Editing a minibinder against a hemerythrin-like domain

The target's only tryptophan lay on a helix at the binding site, among small, polar and positively charged residues. That target was a hemerythrin-like metal-binding domain protein from Bacillota, and its partner was a helical minibinder of 86 residues. All structures were computer models, and their binding was predicted, not measured.

Target sequence: MAYTLTSDLVTNNSMIDTQHKQLFDAINTLLEACSKGQGRAEIGKTLDFLSKYVDKHFSDEERLQRQYAYPEYEKHHKFHEEYKKTIRELQQELNQNGANIALVAKVNTAIGGWLVNHIKREDLKMAQYIREHQK

Starting binder sequence: DEFDREVDRLQREFLGGGMNPIKGPKKQDKRLKRLYEREARKLERKMKANGGSLSEEDRAHYRISKQMIKTHQEMIDILEEEEKND

At the start, the binder's first helix set Asp4 and Asp8 against target Arg121, with Phe14 and Leu15 supplying nonpolar contact. Its second helix touched the target through Pro25, and its third ran from target Asp8 to target Ile101. Each mutant was made from the current lead, the best design up to that point, and compared with it.

The first mutant carried R63F, in the third helix, and its predicted binding verdict was much worsened. Binder Arg63 had formed a salt bridge with target Asp8, which a neutral ring cannot do. The mutant could not be placed reliably on the target, so the lost charge pair remained only a plausible explanation.

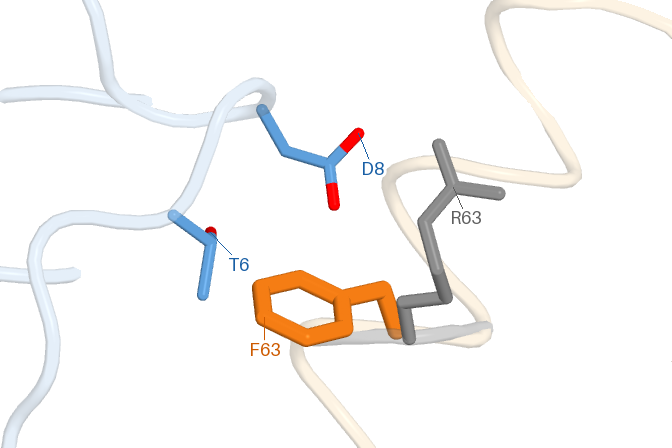
R63F laid onto the earlier design's pose, with the old side chain gray, the new one orange, and target Thr6 and Asp8 blue. Only one of the repeated predictions is pictured each time, with dashes for its possible hydrogen bonds; a bond that most other predictions lack is treated as absent in the text.

For L79Y, the predicted affinity was severely compromised. Binder Leu79 had rested against target Ile101. Tyrosine kept that contact and reached target Ala105, but binder Met75 lost touch with Ile101. The larger ring may have disturbed the fit of its neighbors.

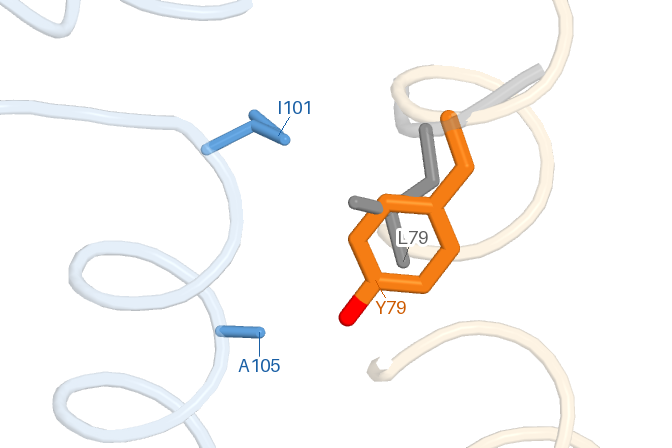
L79Y beside target Ile101 and Ala105.

The call for I78F with E82Y was that predicted binding went sharply down. Binder Ile78 had lain against target Cys34 and Ile101, and binder Glu82 against Ile101. No trustworthy bound arrangement emerged. The aromatic rings may have crowded this end of the helix, but neither edit could be blamed separately.

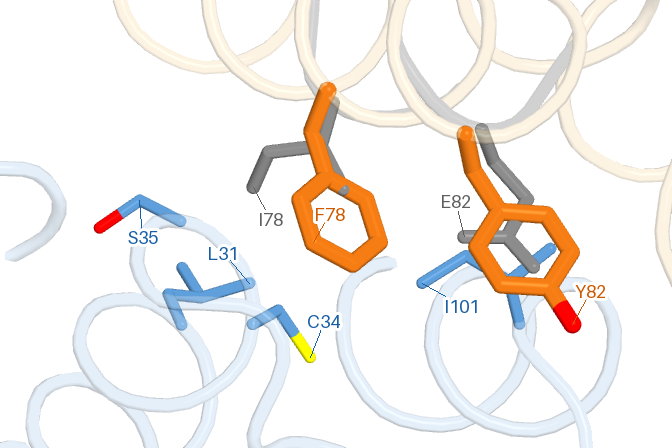
I78F and E82Y laid onto the earlier design's pose, near target Leu31, Cys34, Ser35 and Ile101.

D29T, in the binder's second helix, was predicted to strengthen binding. Asp29 had only grazed target Ala105, Asn108 and Thr109, and threonine made no consistent contact, although binder Gln67 gained a hydrogen bond to the backbone of target Ala2. The benefit may have come from removing an unpaired charge at the interface, where it would be partly cut off from water. This mutant became the current lead.

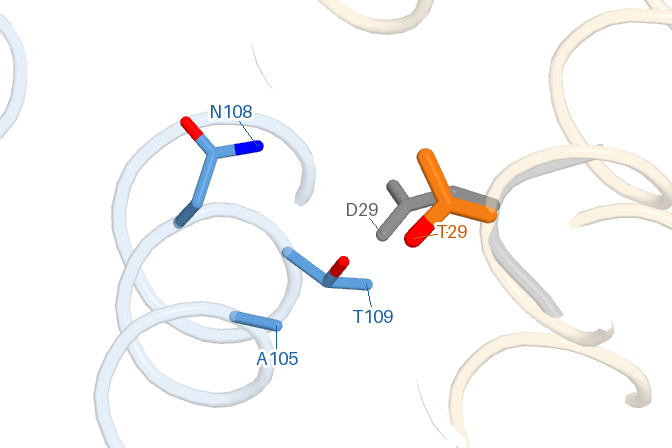
D29T near target Ala105, Asn108 and Thr109.

For F14L with L15F, the computed verdict was worsened binding. Binder Leu14 retained target Lys106 and Thr109 but lost Ala105, while binder Phe15 added target Lys106 to that position's contacts with Thr86, Leu90 and Ala110. Swapping the residues preserved their overall nonpolar character, so shape probably mattered here.

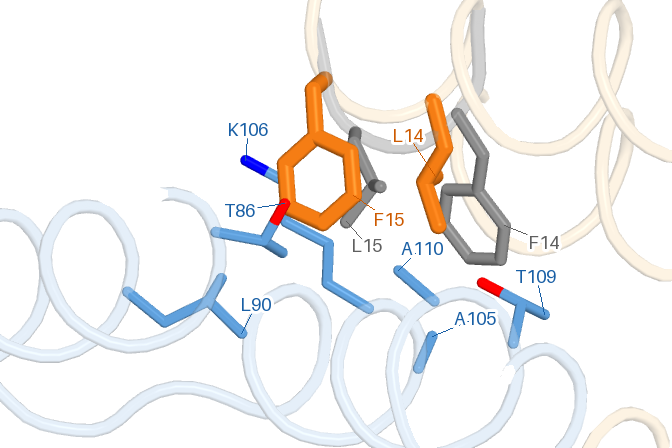
F14L and L15F among target Thr86, Leu90, Ala105, Lys106, Thr109 and Ala110.

The predicted affinity for T71I with E82D was classed as improved. Binder Thr71 had touched target Tyr3, and isoleucine covered Ala2 as well. Both side chains branch near the backbone, but isoleucine offers more nonpolar surface, which may have suited the target's N-terminal segment. Binder Asp82 kept the glutamate's salt bridge to target Arg40 and its contact with Ile101. Both edits joined D29T in the current lead.

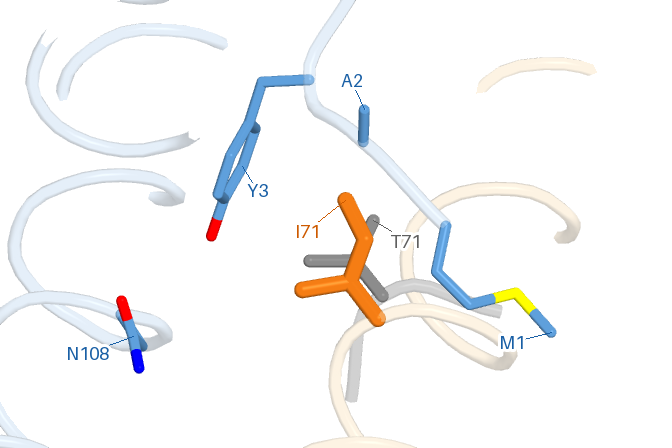
T71I beside target Met1, Ala2, Tyr3 and Asn108.

The call for Q11E with D82E was that modelled binding stayed roughly flat. Binder Glu11 kept glutamine's contact with target Ala110 and also met the tryptophan, Trp114, hydrogen bonding to its backbone. Binder position 82 kept its partners, while His61 lost a hydrogen bond to target Lys120. Gains and losses may have cancelled, and neither edit was kept.

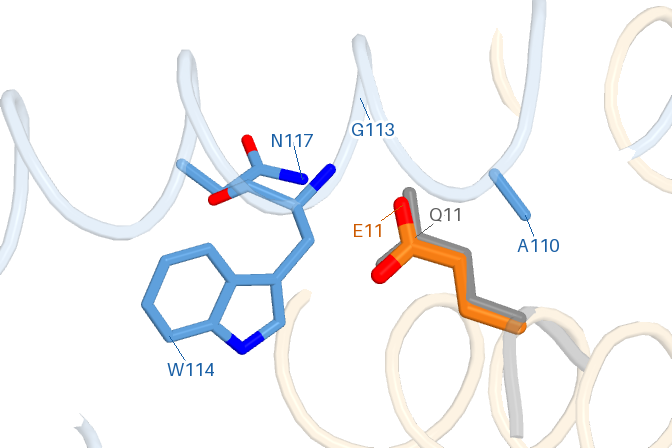
Q11E near target Ala110, Gly113, Trp114 and Asn117.

L15K in the binder was predicted to weaken binding. Leu15 had nestled among target Thr86, Lys106, Ala110 and Ile111. Lysine hydrogen bonded to Thr86 but gave up Lys106 and Ile111. The new bond apparently did not repay the cost of placing a charge in a largely nonpolar patch beside another lysine.

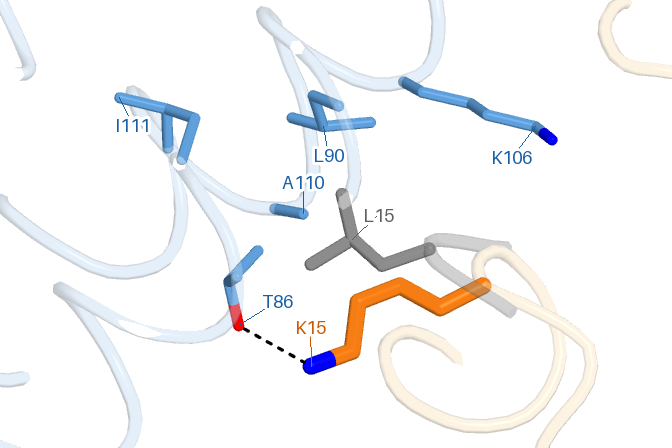
L15K among target Thr86, Leu90, Lys106, Ala110 and Ile111.

For P25A with Q67M, the predicted binding verdict was greatly worsened. Binder Ala25 still touched target Ala102, while Met67 traded glutamine's hydrogen bond to the target Ala2 backbone for contact with target Val116. Methionine lacks glutamine's amide, which could explain part of the decline. Contacts gained elsewhere, including binder Ile64 with target Leu9, did not compensate.

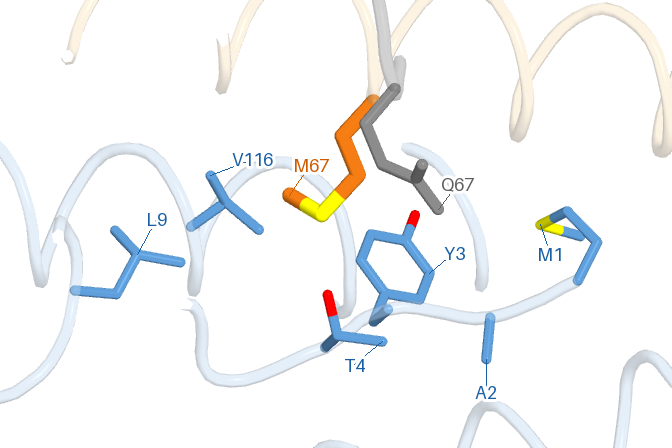
Q67M near target Ala2, Tyr3, Thr4, Leu9 and Val116.

For Q11E alone, predicted affinity was essentially unaltered, and the current lead stood. The binder side chain moved from target Ala110 to Thr109, and the Trp114 contact did not recur. Since Q11E fared alike with and without D82E, either acid seemed acceptable at binder position 82. That made T71I the likelier source of the earlier gain.

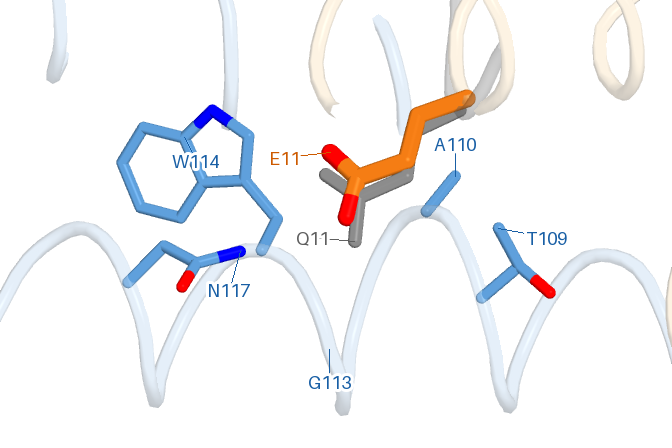
Q11E beside target Thr109, Ala110 and Trp114.

The call for M75L was that predicted binding fell steeply. Binder Met75 had stretched across target Ala105, Asn108 and Thr109. Leucine missed Thr109, and binder Leu79 also lost Ala105. Although this substitution is usually considered conservative, a flexible, unbranched chain probably followed the target helix better than a shorter, forked one.

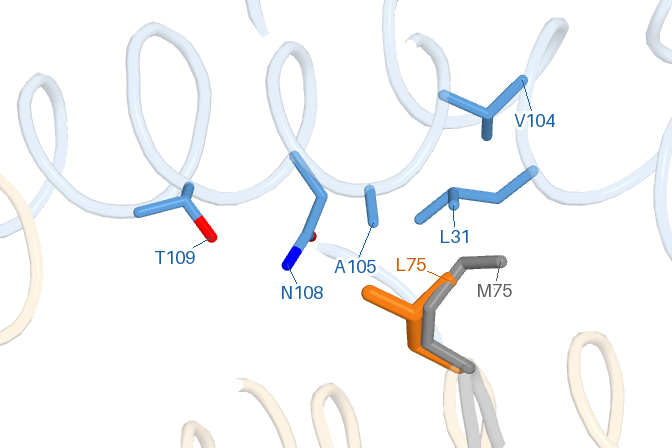
M75L beside target Val104, Ala105, Asn108 and Thr109.

Q11E with T29D was predicted to weaken binding to the target. Binder Glu11 again shifted to target Thr109, the restored Asp29 skimmed target Ala105, Asn108 and Thr109, and binder Leu15 lost target Lys106. Because Q11E alone had been neutral, the result pointed to Asp29, supporting the idea that its charge was costly there.

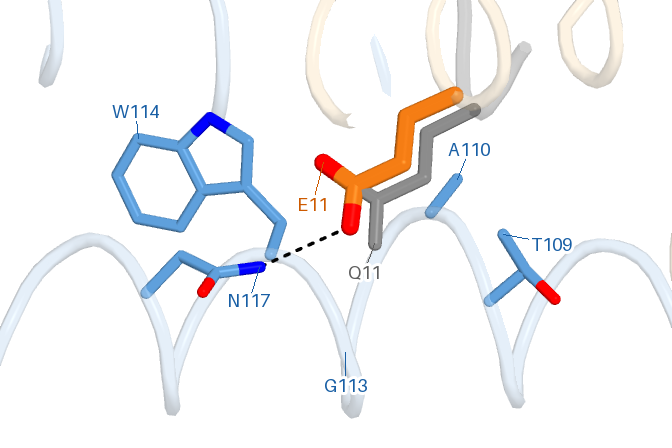
Q11E near target Thr109, Ala110, Gly113, Trp114 and Asn117.

For I78R with D82E, the computed verdict was far weaker binding. Binder Arg78 touched target Cys34 as isoleucine had, and binder Glu82 preserved the bridge to target Arg40, though Leu15 lost target Lys106. With D82E apparently tolerated, suspicion fell on the long, charged arginine in a place that had held a compact hydrocarbon.

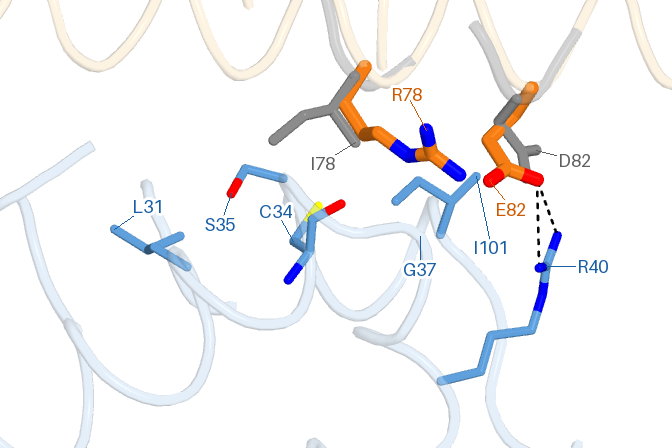
I78R and D82E near target Cys34, Ser35, Arg40 and Ile101.

Predicted affinity for L15Y with L79W was badly compromised. Binder Tyr15 gained target Thr109 but left Thr86 and Ile111. Binder Trp79 added target Ala102 to Ile101 and Ala105, while Phe14 lost its hold on Ala105. The edits could not be separated, but the result echoed the earlier mutants with rings in place of these leucines.

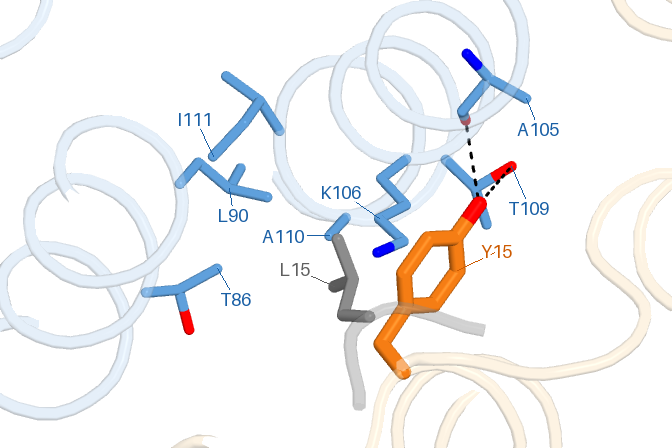
L15Y among target Thr86, Lys106, Thr109, Ala110 and Ile111.

The call for Q67A with D82E was that expected binding went down. Binder Ala67 lost the hydrogen bond to the target Ala2 backbone and found no lasting partner, whereas binder position 82 kept its contacts. The missing amide was the likeliest cause, since neither alanine nor methionine can replace its hydrogen bonding.

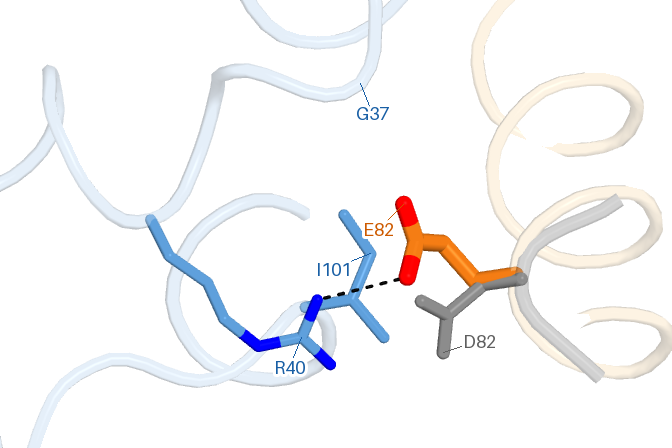
D82E beside target Gly37, Arg40 and Ile101.

I78Q in the binder was predicted to weaken binding greatly. Glutamine retained target Cys34 and added Ser35, and further contacts appeared elsewhere, so the contacts alone did not explain the drop. Taken with the arginine mutant, it suggested that burying a polar group at this position was expensive.

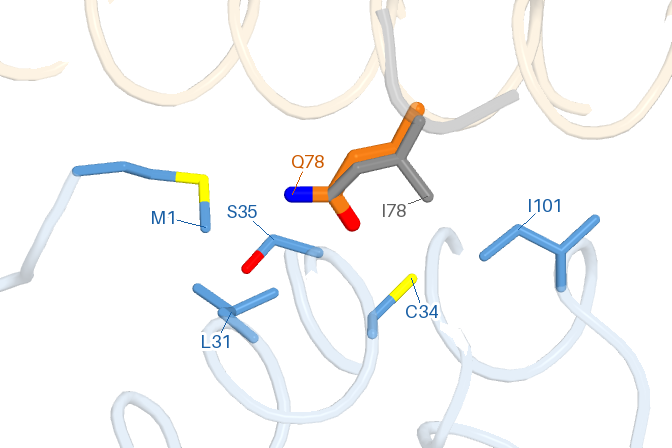
I78Q near target Leu31, Cys34, Ser35 and Ile101.

For P25A alone, the predicted binding verdict was worsened. Alanine preserved proline's contact with target Ala102, and binder Ile22 gained target Ile101, leaving no evident cause. The decline was smaller than with Q67M included, which suggested that Q67M had carried a cost of its own.

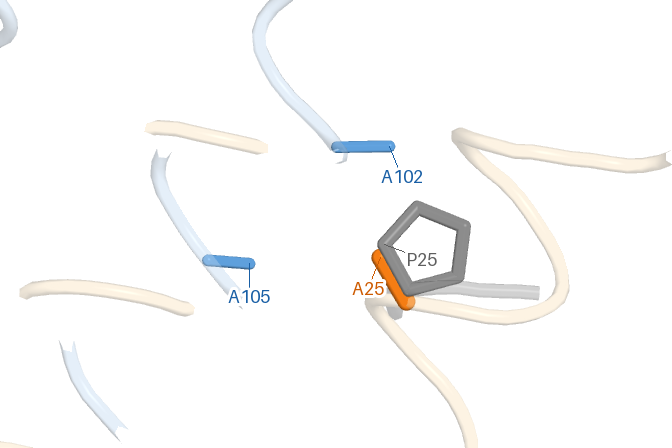
P25A beside target Ala102 and Ala105.

For P25G, predicted affinity was about unaltered, and the edit was not carried forward. Binder Gly25 only brushed target Ala102, where proline had sat against it. Neither proline's rigid ring nor that contact therefore seemed essential, and why alanine fared worse remained unexplained.

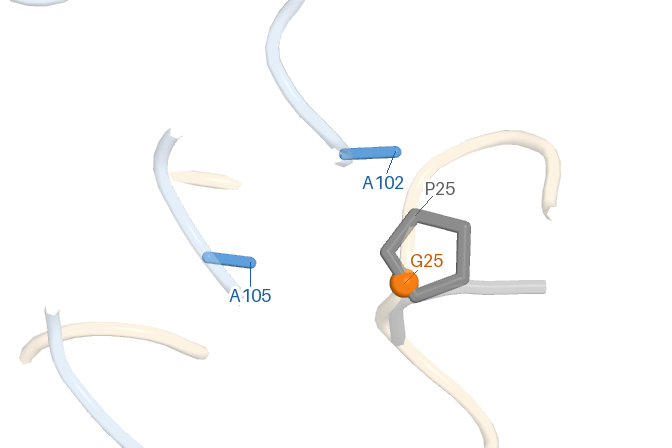
P25G beside target Ala102 and Ala105.

The call for H72D was that predicted binding was roughly flat, so the current lead stayed. Binder His72 had leaned on target Thr109, which aspartate scarcely reached. Meanwhile binder Gln11, Phe14 and Ile78 picked up target Trp114, Ala110 and Ser35, respectively. Either the histidine contributed little or these shifts offset its loss.

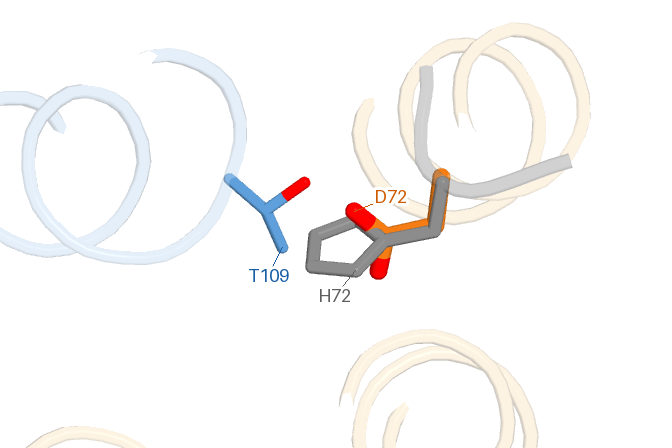
H72D beside target Thr109.

The best design overall carried D29T, T71I and E82D. It was predicted to bind far better than the starting design, and its interface was modelled with confidence.

Final binder sequence: DEFDREVDRLQREFLGGGMNPIKGPKKQTKRLKRLYEREARKLERKMKANGGSLSEEDRAHYRISKQMIKIHQEMIDILEEDEKND

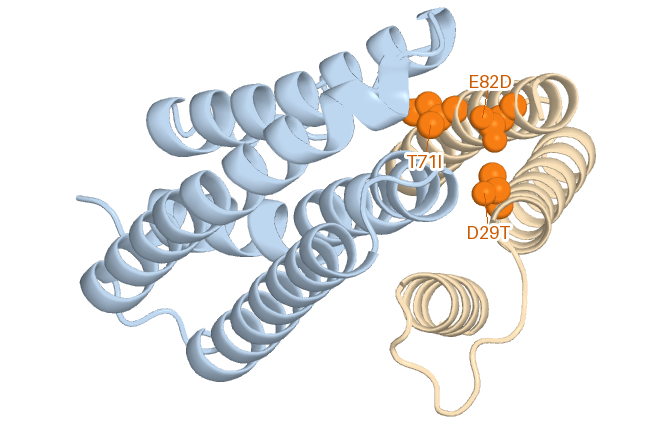
The whole final complex, with the target pale blue, the binder pale orange, and the side chains from D29T, T71I and E82D as orange spheres.

For this target, the predictions favored closely fitted nonpolar side chains along the binder's third helix: Ile71 against target Ala2 and Tyr3, flexible Met75 across Ala105, Asn108 and Thr109, Ile78 against Cys34, and Leu79 against Ile101 and Ala105. On the first helix they favored keeping Phe14 by target Ala105 and Lys106, and Leu15 in the patch between Thr86 and Ile111.

Among polar binder residues, the predictions favored Arg63 opposite target Asp8, Gln67 bonded to the target Ala2 backbone, and neutral threonine over aspartate at position 29. Either acid at binder position 82 could pair with target Arg40. The bridges from binder Asp4 and Asp8 to target Arg121 persisted but were never tested, while Q11E, P25G and H72D were tolerated without benefit. The changes to avoid, some seen only in paired edits, were aromatic rings at binder positions 15, 63, 78 and 79, charged or polar groups at 15 and 78, leucine at 75, alanine at 25, and loss of the amide at 67. Added contacts often brought no predicted gain, and matching each side chain's shape and polarity to its patch appeared to matter more.